The starting design is a 65-residue helical minibinder that lays its first and third helices against a bacterial Pleckstrin homology domain-containing protein.

Target: MFTIPVGDLINSYDGDSKIFSFDGEVFDGFYEDLKFLKPLLFTIKLIVIEDGIHGIFTNFSTEVSYENKKTGISIPEFERIWKTQIDPLDGDDINLVNTKNMTIDLKNVIREEIIMAFHSQNL

Starting design: MSFMERVRPEFRRLRAELREELAPLAEDTGELEEYLAAYMRTPAVRKQMRRIVREQMREEARRRQ

Modelled complex:
């Protein structure tokens, strides 16, 4: 399901954090041409910052198949930021908190990393 | 055309542009491939790759409306 409720965390003090582990969840609804051969595994630490949440992913791993090419993906660490509003001075790397239900959605971040890793190994 | 197929030519274009920029710095094809692989892992190039993917995700969302 790759959605994390962050209402309590985002209203906490700056520097407060929580850790979530994703162990064996199936990522359904990726783009139809790519298949996961192994469950997606990772840990994410969410850290409160001034208008948002800094997320640090660790030990992100899976195996995928696209066009009969099997590709192991292992990314020791990467990070993203979710904010409650878009600031024009922010770069393109900022994601938005869903303020209607106070959640963050990891699905597009996961898609980005899988797509980038797959193509980097198979261009 | 699938999402993965739409992303691939954009990544190839980015890689080709880097290859042109790096070619004068390399003494042979092997060294050029090493430089290219290393540059593709840098934060600056990864940021460009993310922009490409994000643009295609926005386009995919529009196509599904």
């Amino acid at each position: 399901m790759f959605t994390i409720p962050v209402g309590d965390l985002i209203n906490s003090y700056d520097g407060d954090s929580k850790i979530f582990s994703f162990d064996g969840e199936v990522f359904d609804g990726f783009y139809e041409d790519l298949k996961f051969l192994k469950p997606l595994l990772f840990t994410i630490k969410l850290i409160v910052i001034e208008d948002g949440i800094h997320g640090i992913f660790t030990n992100f791993s899976t195996e995928v198949s696209y066009e009969n090419k099997k590709t192991g993906i292992s990314i020791p660490e990467f990070e993203r930021i979710w904010k409650t509003q878009i600031d024009p001075l922010d770069g393109d790397d900022i994601n938005l908190v869903n303020t209607k239900n106070m959640t963050i959605d990891l699905k597009n971040v996961i898609r980005e990393e899988i797509i980038m890793a797959f193509h980097s190994q198979n261009l | 055309m699938s999402f993965m197929e739409r992303v691939r030519p954009e990544f190839r274009r980015l890689r080709a542009e880097l290859r042109e920029e790096l070619a004068p710095l390399a003494e042979d094809t092997g060294e050029l491939e090493e430089y290219l692989a290393a540059y593709m892992r840098t934060p600056a190039v990864r940021k460009q790759m993310r922009r490409i993917v994000r643009e295609q995700m926005r386009e995919e969302a529009r196509r599904r409306q």

From helix 1, the binder's F3, M4 and F11 cover a largely hydrophobic surface that includes target Y31, L34, I115, M116, F118 and H119, while its R8 pairs with target E67. Helix 3 sets V53 and M57 against the target helix around E112, and its arginines 46, 50, 51 and 54 reach the target's acidic D92, D93, E112 and E113. All structures and effects described here are computed predictions, not measurements.

## Mutant 1: P9R and E55R

With P9R and E55R, predicted affinity rises, and this becomes the working design. Neither position holds a lasting target contact, before or after. Removing a proline may steady helix 1, and added positive charge may suit the acidic site, but the two effects cannot be separated.

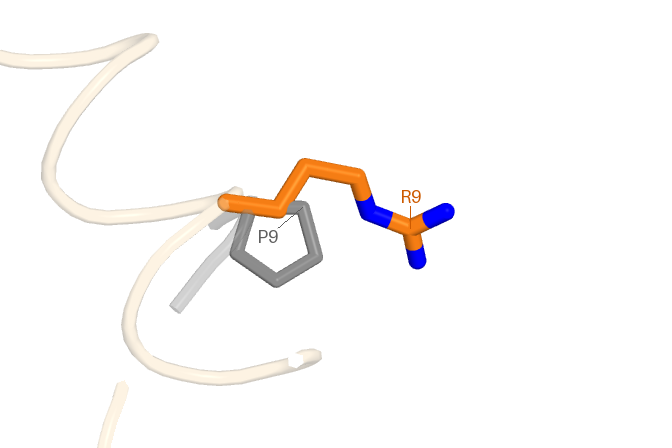
P9R, with no target residue near enough to draw; close-ups show old side chains in gray, new ones in orange and target residues in blue. Throughout, dashed lines are the polar contacts of just the one model drawn; a bond that most other predictions lack is treated as absent in the text.

## Mutant 2: F3V and F11V

Together, F3V and F11V leave predicted affinity about level, so neither is kept. V3 retains target Y31 but loses I115. V11 gives up target M116 and H119 and only grazes L123. The pair could conceal opposing effects.

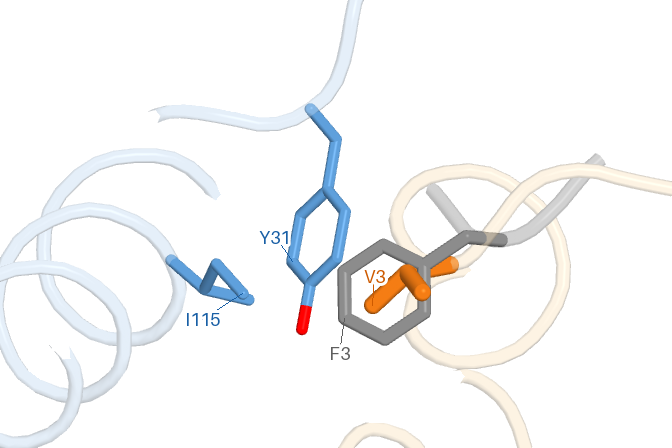
F3V with target Y31 and I115.

## Mutant 3: R15Y

R15Y makes no appreciable difference in silico and is set aside. Tyrosine rests against target L123 as arginine did, suggesting that this contact needs no charge.

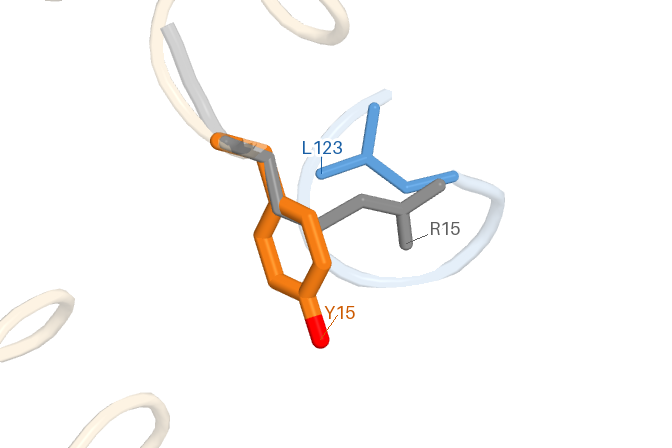
R15Y with target L123.

## Mutant 4: R8K and R50M

Predicted binding holds steady with R8K and R50M, and the working design stands. Lysine preserves the salt bridge to target E67 but leaves H119. Methionine lies against target E112 and M116, shedding both a bridge to D93 and a repulsive approach to R80, changes that may cancel.

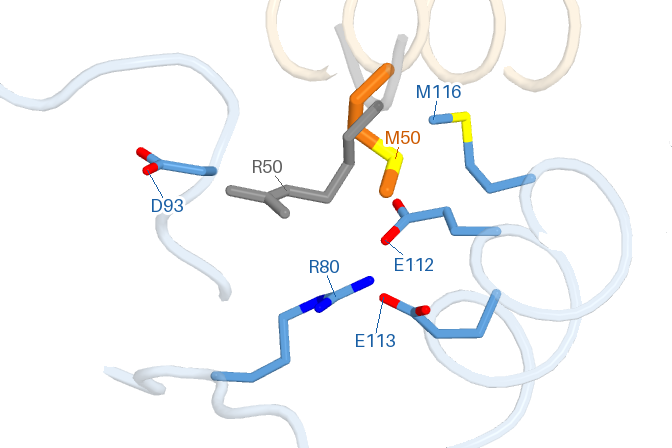
R50M with target R80, D93, E112, E113 and M116.

## Mutant 5: R46N

R46N performs on a par with the working design in silico and is not adopted. Asparagine loses the salt bridge to target E113 and scarcely reaches M116. The binder's R50 now pairs with target E112 and E113, which may compensate.

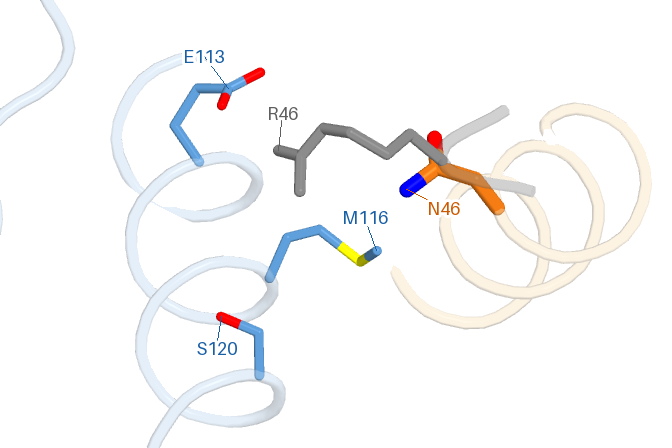
R46N with target E113, M116 and S120.

## Mutant 6: F3L and R54A

Combining F3L with R54A leaves predicted affinity essentially unchanged, and both are dropped. Leucine keeps target Y31 and I115 and adds E32, including a hydrogen bond from its own backbone. Alanine forfeits the bridge to target E112 and hydrogen bonds to the backbone of D92, D93 and I94, at surprisingly little net cost.

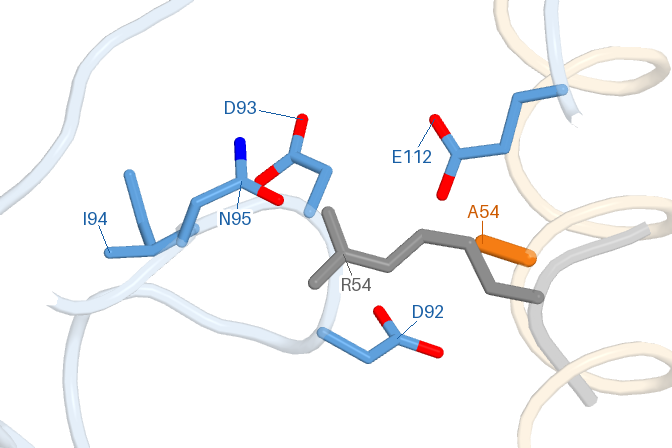
R54A with target D92, D93, I94, N95 and E112.

## Mutant 7: M40F

M40F is neutral in silico and goes no further. Either side chain, sitting on helix 2, merely brushes target L123, so the ring probably has little to engage.

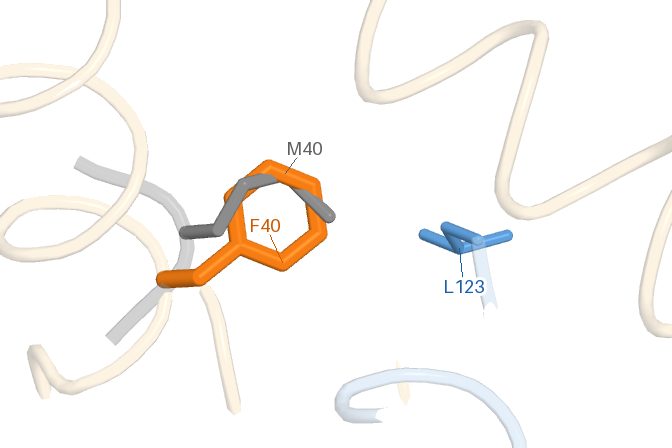
M40F with target L123.

## Mutant 8: R46K and R50A

The combination of R46K and R50A is expected to reduce affinity and is discarded. Lysine fails to keep the bridge to target E113, and alanine loses D93 while still touching M116. The binder's R51 also releases target D92, though its R58 steps in. R46 and R50 have each been replaced without net loss, so losing both together may be what matters.

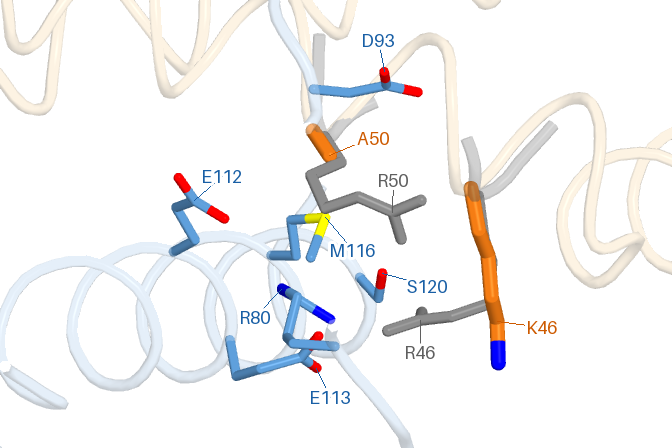
R46K and R50A with target R80, D93, E112, E113, M116 and S120.

## Mutant 9: F3L and E5N

Predicted affinity hardly moves with F3L and E5N, so neither is retained. Leucine again adds target E32 to Y31 and I115. Asparagine removes a negative charge beside target E67 but only skims it and Y66, suggesting that the repulsion is minor.

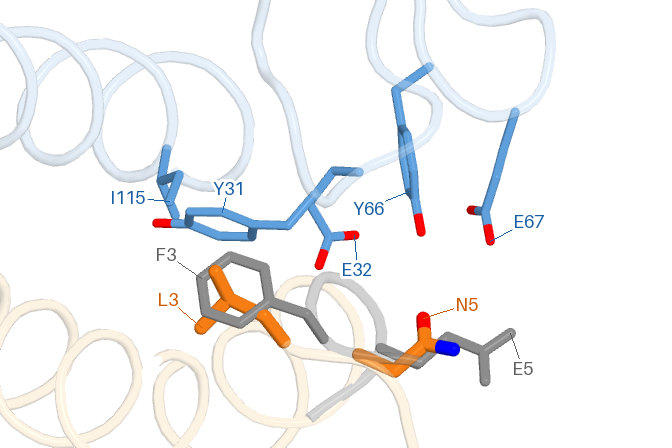
F3L and E5N with target Y31, E32, Y66, E67 and I115.

## Mutant 10: F3V

On its own, F3V outperforms the working design in silico and is carried forward. Valine keeps target Y31 and loses I115, while the binder's S2 hydrogen-bonds to target D33 and its M4 reaches target F30. A smaller side chain may let the start of helix 1 settle against this loop. In hindsight, F11V probably masked this gain in mutant 2.

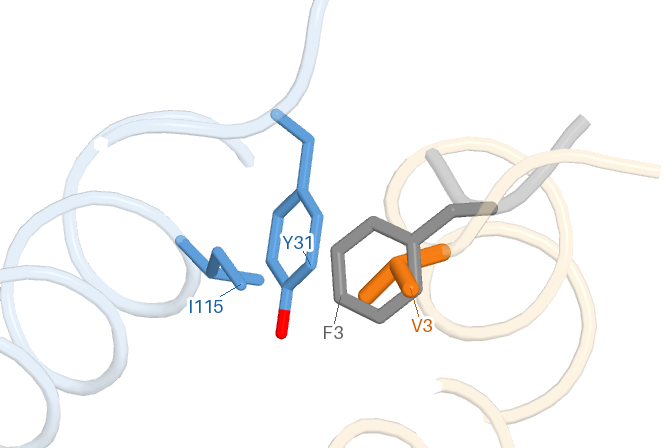
F3V with target Y31 and I115.

## Mutant 11: Y39K and M57Y

Predicted binding is weaker with Y39K and M57Y, which are not kept. Position 39 stays clear of the target. M57 had touched target Y31, N108, R111, E112 and I115, whereas tyrosine holds only R111 and I115. The binder's S2, V3 and M4 also lose their respective contacts with target D33, Y31 and F30.

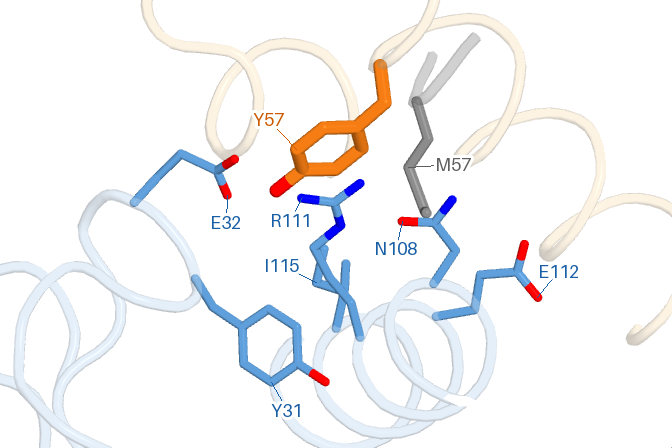
M57Y with target Y31, E32, N108, R111, E112 and I115.

## Mutant 12: E27R

E27R leaves predicted affinity much as it was and is passed over. Neither residue engages the target from this binder loop. Although the binder's R51 regains a bridge to target D92, extra positive charge does not seem to help everywhere.

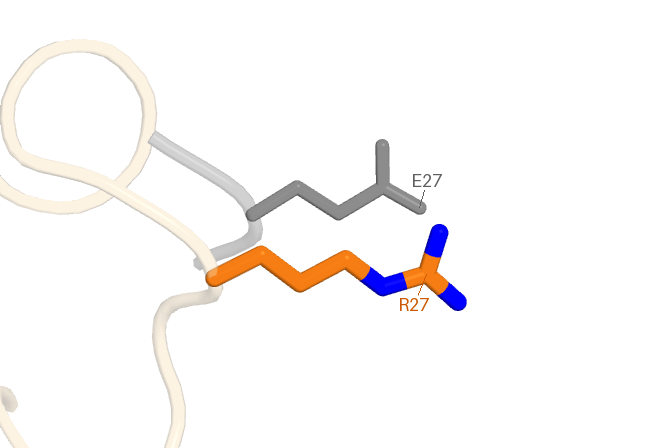
E27R, with no target residue near enough to draw.

## Mutant 13: R46P and R51Y

With R46P and R51Y, predicted affinity falls sharply, and the working design stays. R46, which by now hydrogen-bonds to target S120, loses that bond as proline, while position 51 only grazes target D92 either way. The binder moves on the target, and its S2 releases target D33. Proline distorting helix 3 is a plausible cause, though it is not tested alone.

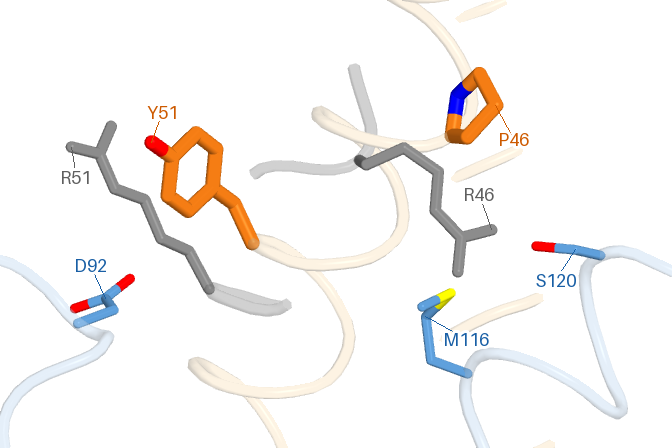
R46P and R51Y with target D92, M116 and S120.

## Mutant 14: S2V and R54H

The S2V and R54H mutant underperforms in silico and is dropped. Valine cannot make serine's hydrogen bond to target D33. Histidine touches target D92 and hydrogen-bonds to E112, but loses the salt bridge and arginine's bonds into the D92–N95 stretch. Since R54A was tolerated alongside F3L, losing arginine need not be the cause; losing serine or fitting in histidine could be.

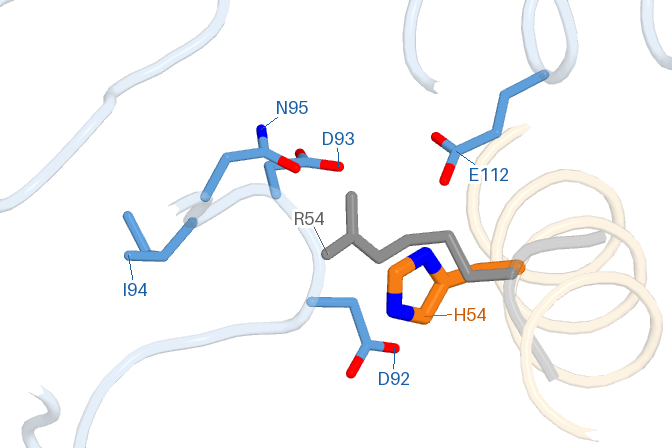
R54H with target D92, D93, I94, N95 and E112.

## Mutant 15: V53N

Predicted affinity is much lower with V53N, so valine stays. It had nestled against target E112 and I115. Asparagine still touches I115 and hydrogen-bonds to the E112 backbone, but the binder's M57 loses target Y31 and I115. Burying a polar amide here probably costs more than the new bond returns.

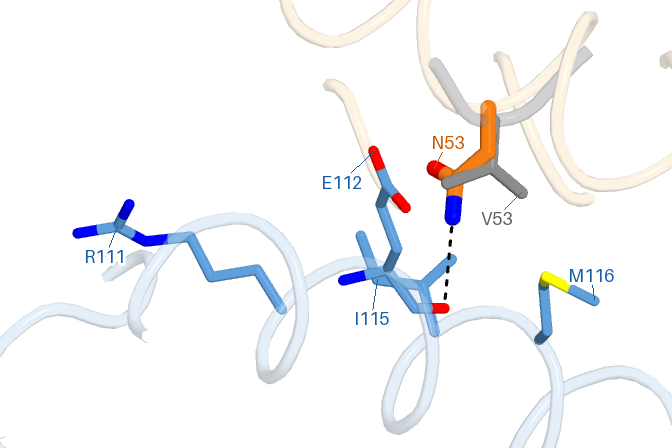
V53N with target R111, E112, I115 and M116.

## Mutant 16: M57Y

M57Y alone is expected to reduce affinity and is not adopted. As in mutant 11, tyrosine loses target Y31, N108 and E112, and the binder's N-terminal contacts loosen. This substitution can therefore account for that earlier decline without Y39K. The rigid ring presumably cannot follow the surface as methionine does.

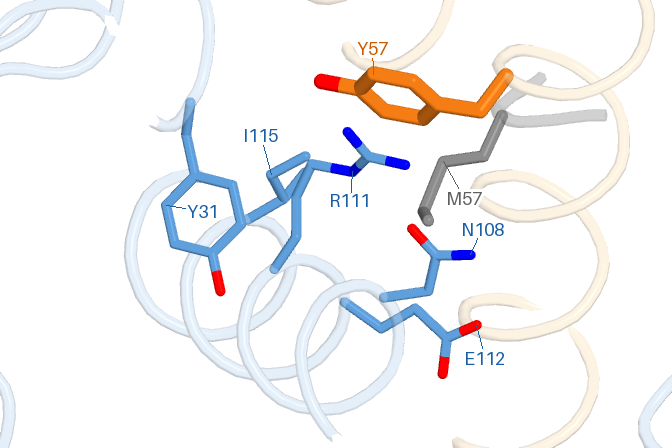
M57Y with target Y31, N108, R111, E112 and I115.

## Mutant 17: F11M and R46I

Predicted binding is stronger with F11M and R46I, and both enter the working design. Methionine keeps target H119 and L123 but leaves M116, which isoleucine only brushes after giving up the S120 bond. The binder's R50 switches from target D93 to E112 and E113, and its R54 bridges to target D93. This rearrangement may help, but neither substitution can be credited separately.

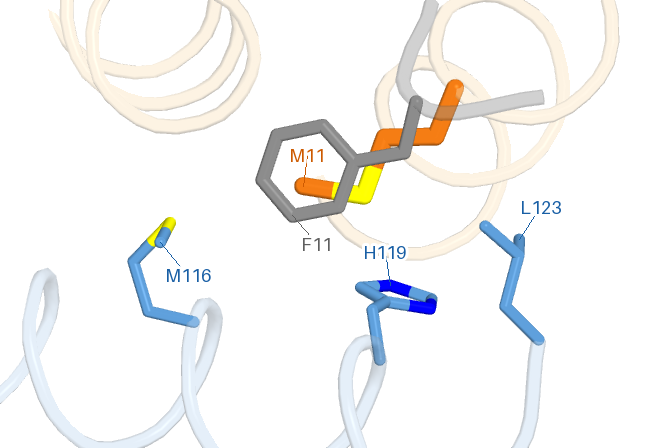
F11M with target M116, H119 and L123.

## Mutant 18: I46L

I46L has no evident effect on predicted affinity, and isoleucine remains. Both isomers make only glancing contact with target M116, so their branching appears unimportant.

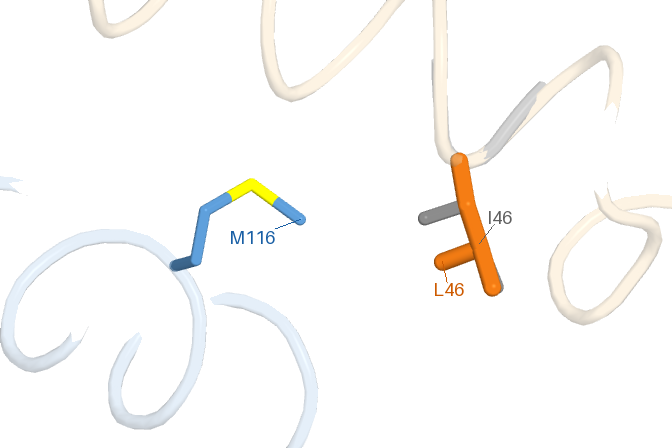
I46L with target M116.

## Mutant 19: V3A and I46M

Predicted affinity falls steeply with V3A and I46M, and neither is kept. Alanine still touches target Y31 and gains a backbone hydrogen bond to E32, while methionine skims M116 as isoleucine did. Elsewhere, the binder's M4 loses target L34, and its R50 loses the bridge to target E112. Given the tolerance at position 46, an undersized A3 is the likelier cause, but it is not isolated, and the contacts hardly explain so large a drop.

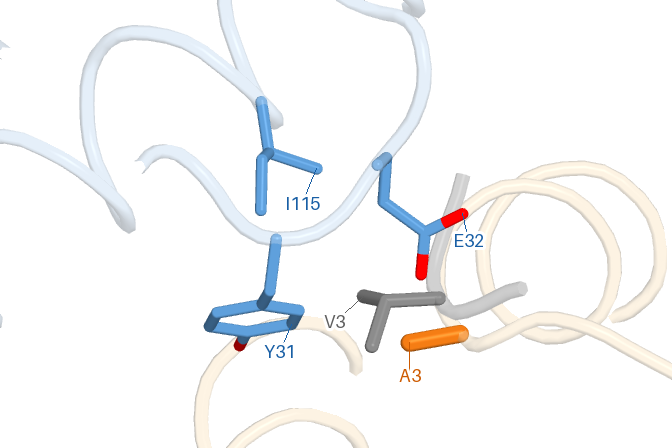
V3A with target Y31, E32 and I115.

## What this target wants

The best design overall is mutant 17, which carries F3V, P9R, F11M, R46I and E55R and far outperforms the start in silico.

Final design: MSVMERVRREMRRLRAELREELAPLAEDTGELEEYLAAYMRTPAVIKQMRRIVRRQMREEARRRQ

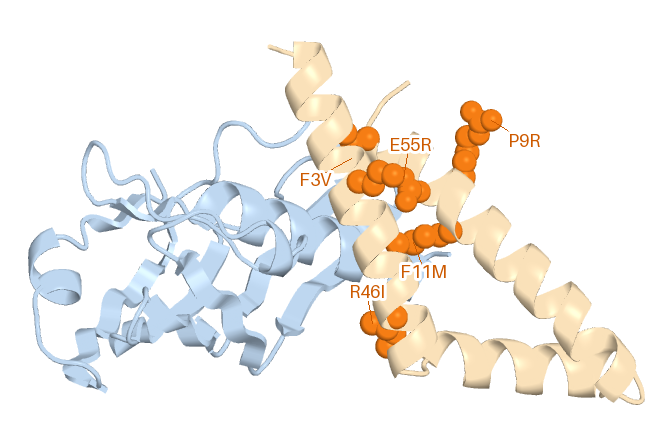
The final complex, with the target in pale blue, the binder in pale orange and side chains that differ from the start as orange spheres.

The predictions favor a nonpolar core over target Y31, I115, M116 and H119. Its best-supported binder residues are a compact valine at 3, a hydrophobic valine at 53 and a flexible methionine at 57. M4, V7 and M49 also contribute contacts, though they were never varied, and position 11 seems to prefer a side chain long enough to reach target H119.

Around that core, the models favor basic residues facing the target's acids: binder R8 at target E67, R50 and R54 at D93, E112 and E113, and R58 at D92. Individual salt bridges often appear expendable, and binder positions 15, 27, 40 and 46 allow some latitude.

The predictions argue most directly against asparagine at binder position 53 and tyrosine at 57. On evidence from paired substitutions only, they also discourage proline within helix 3, alanine at 3, replacing R46 and R50 together, and combining S2V with R54H.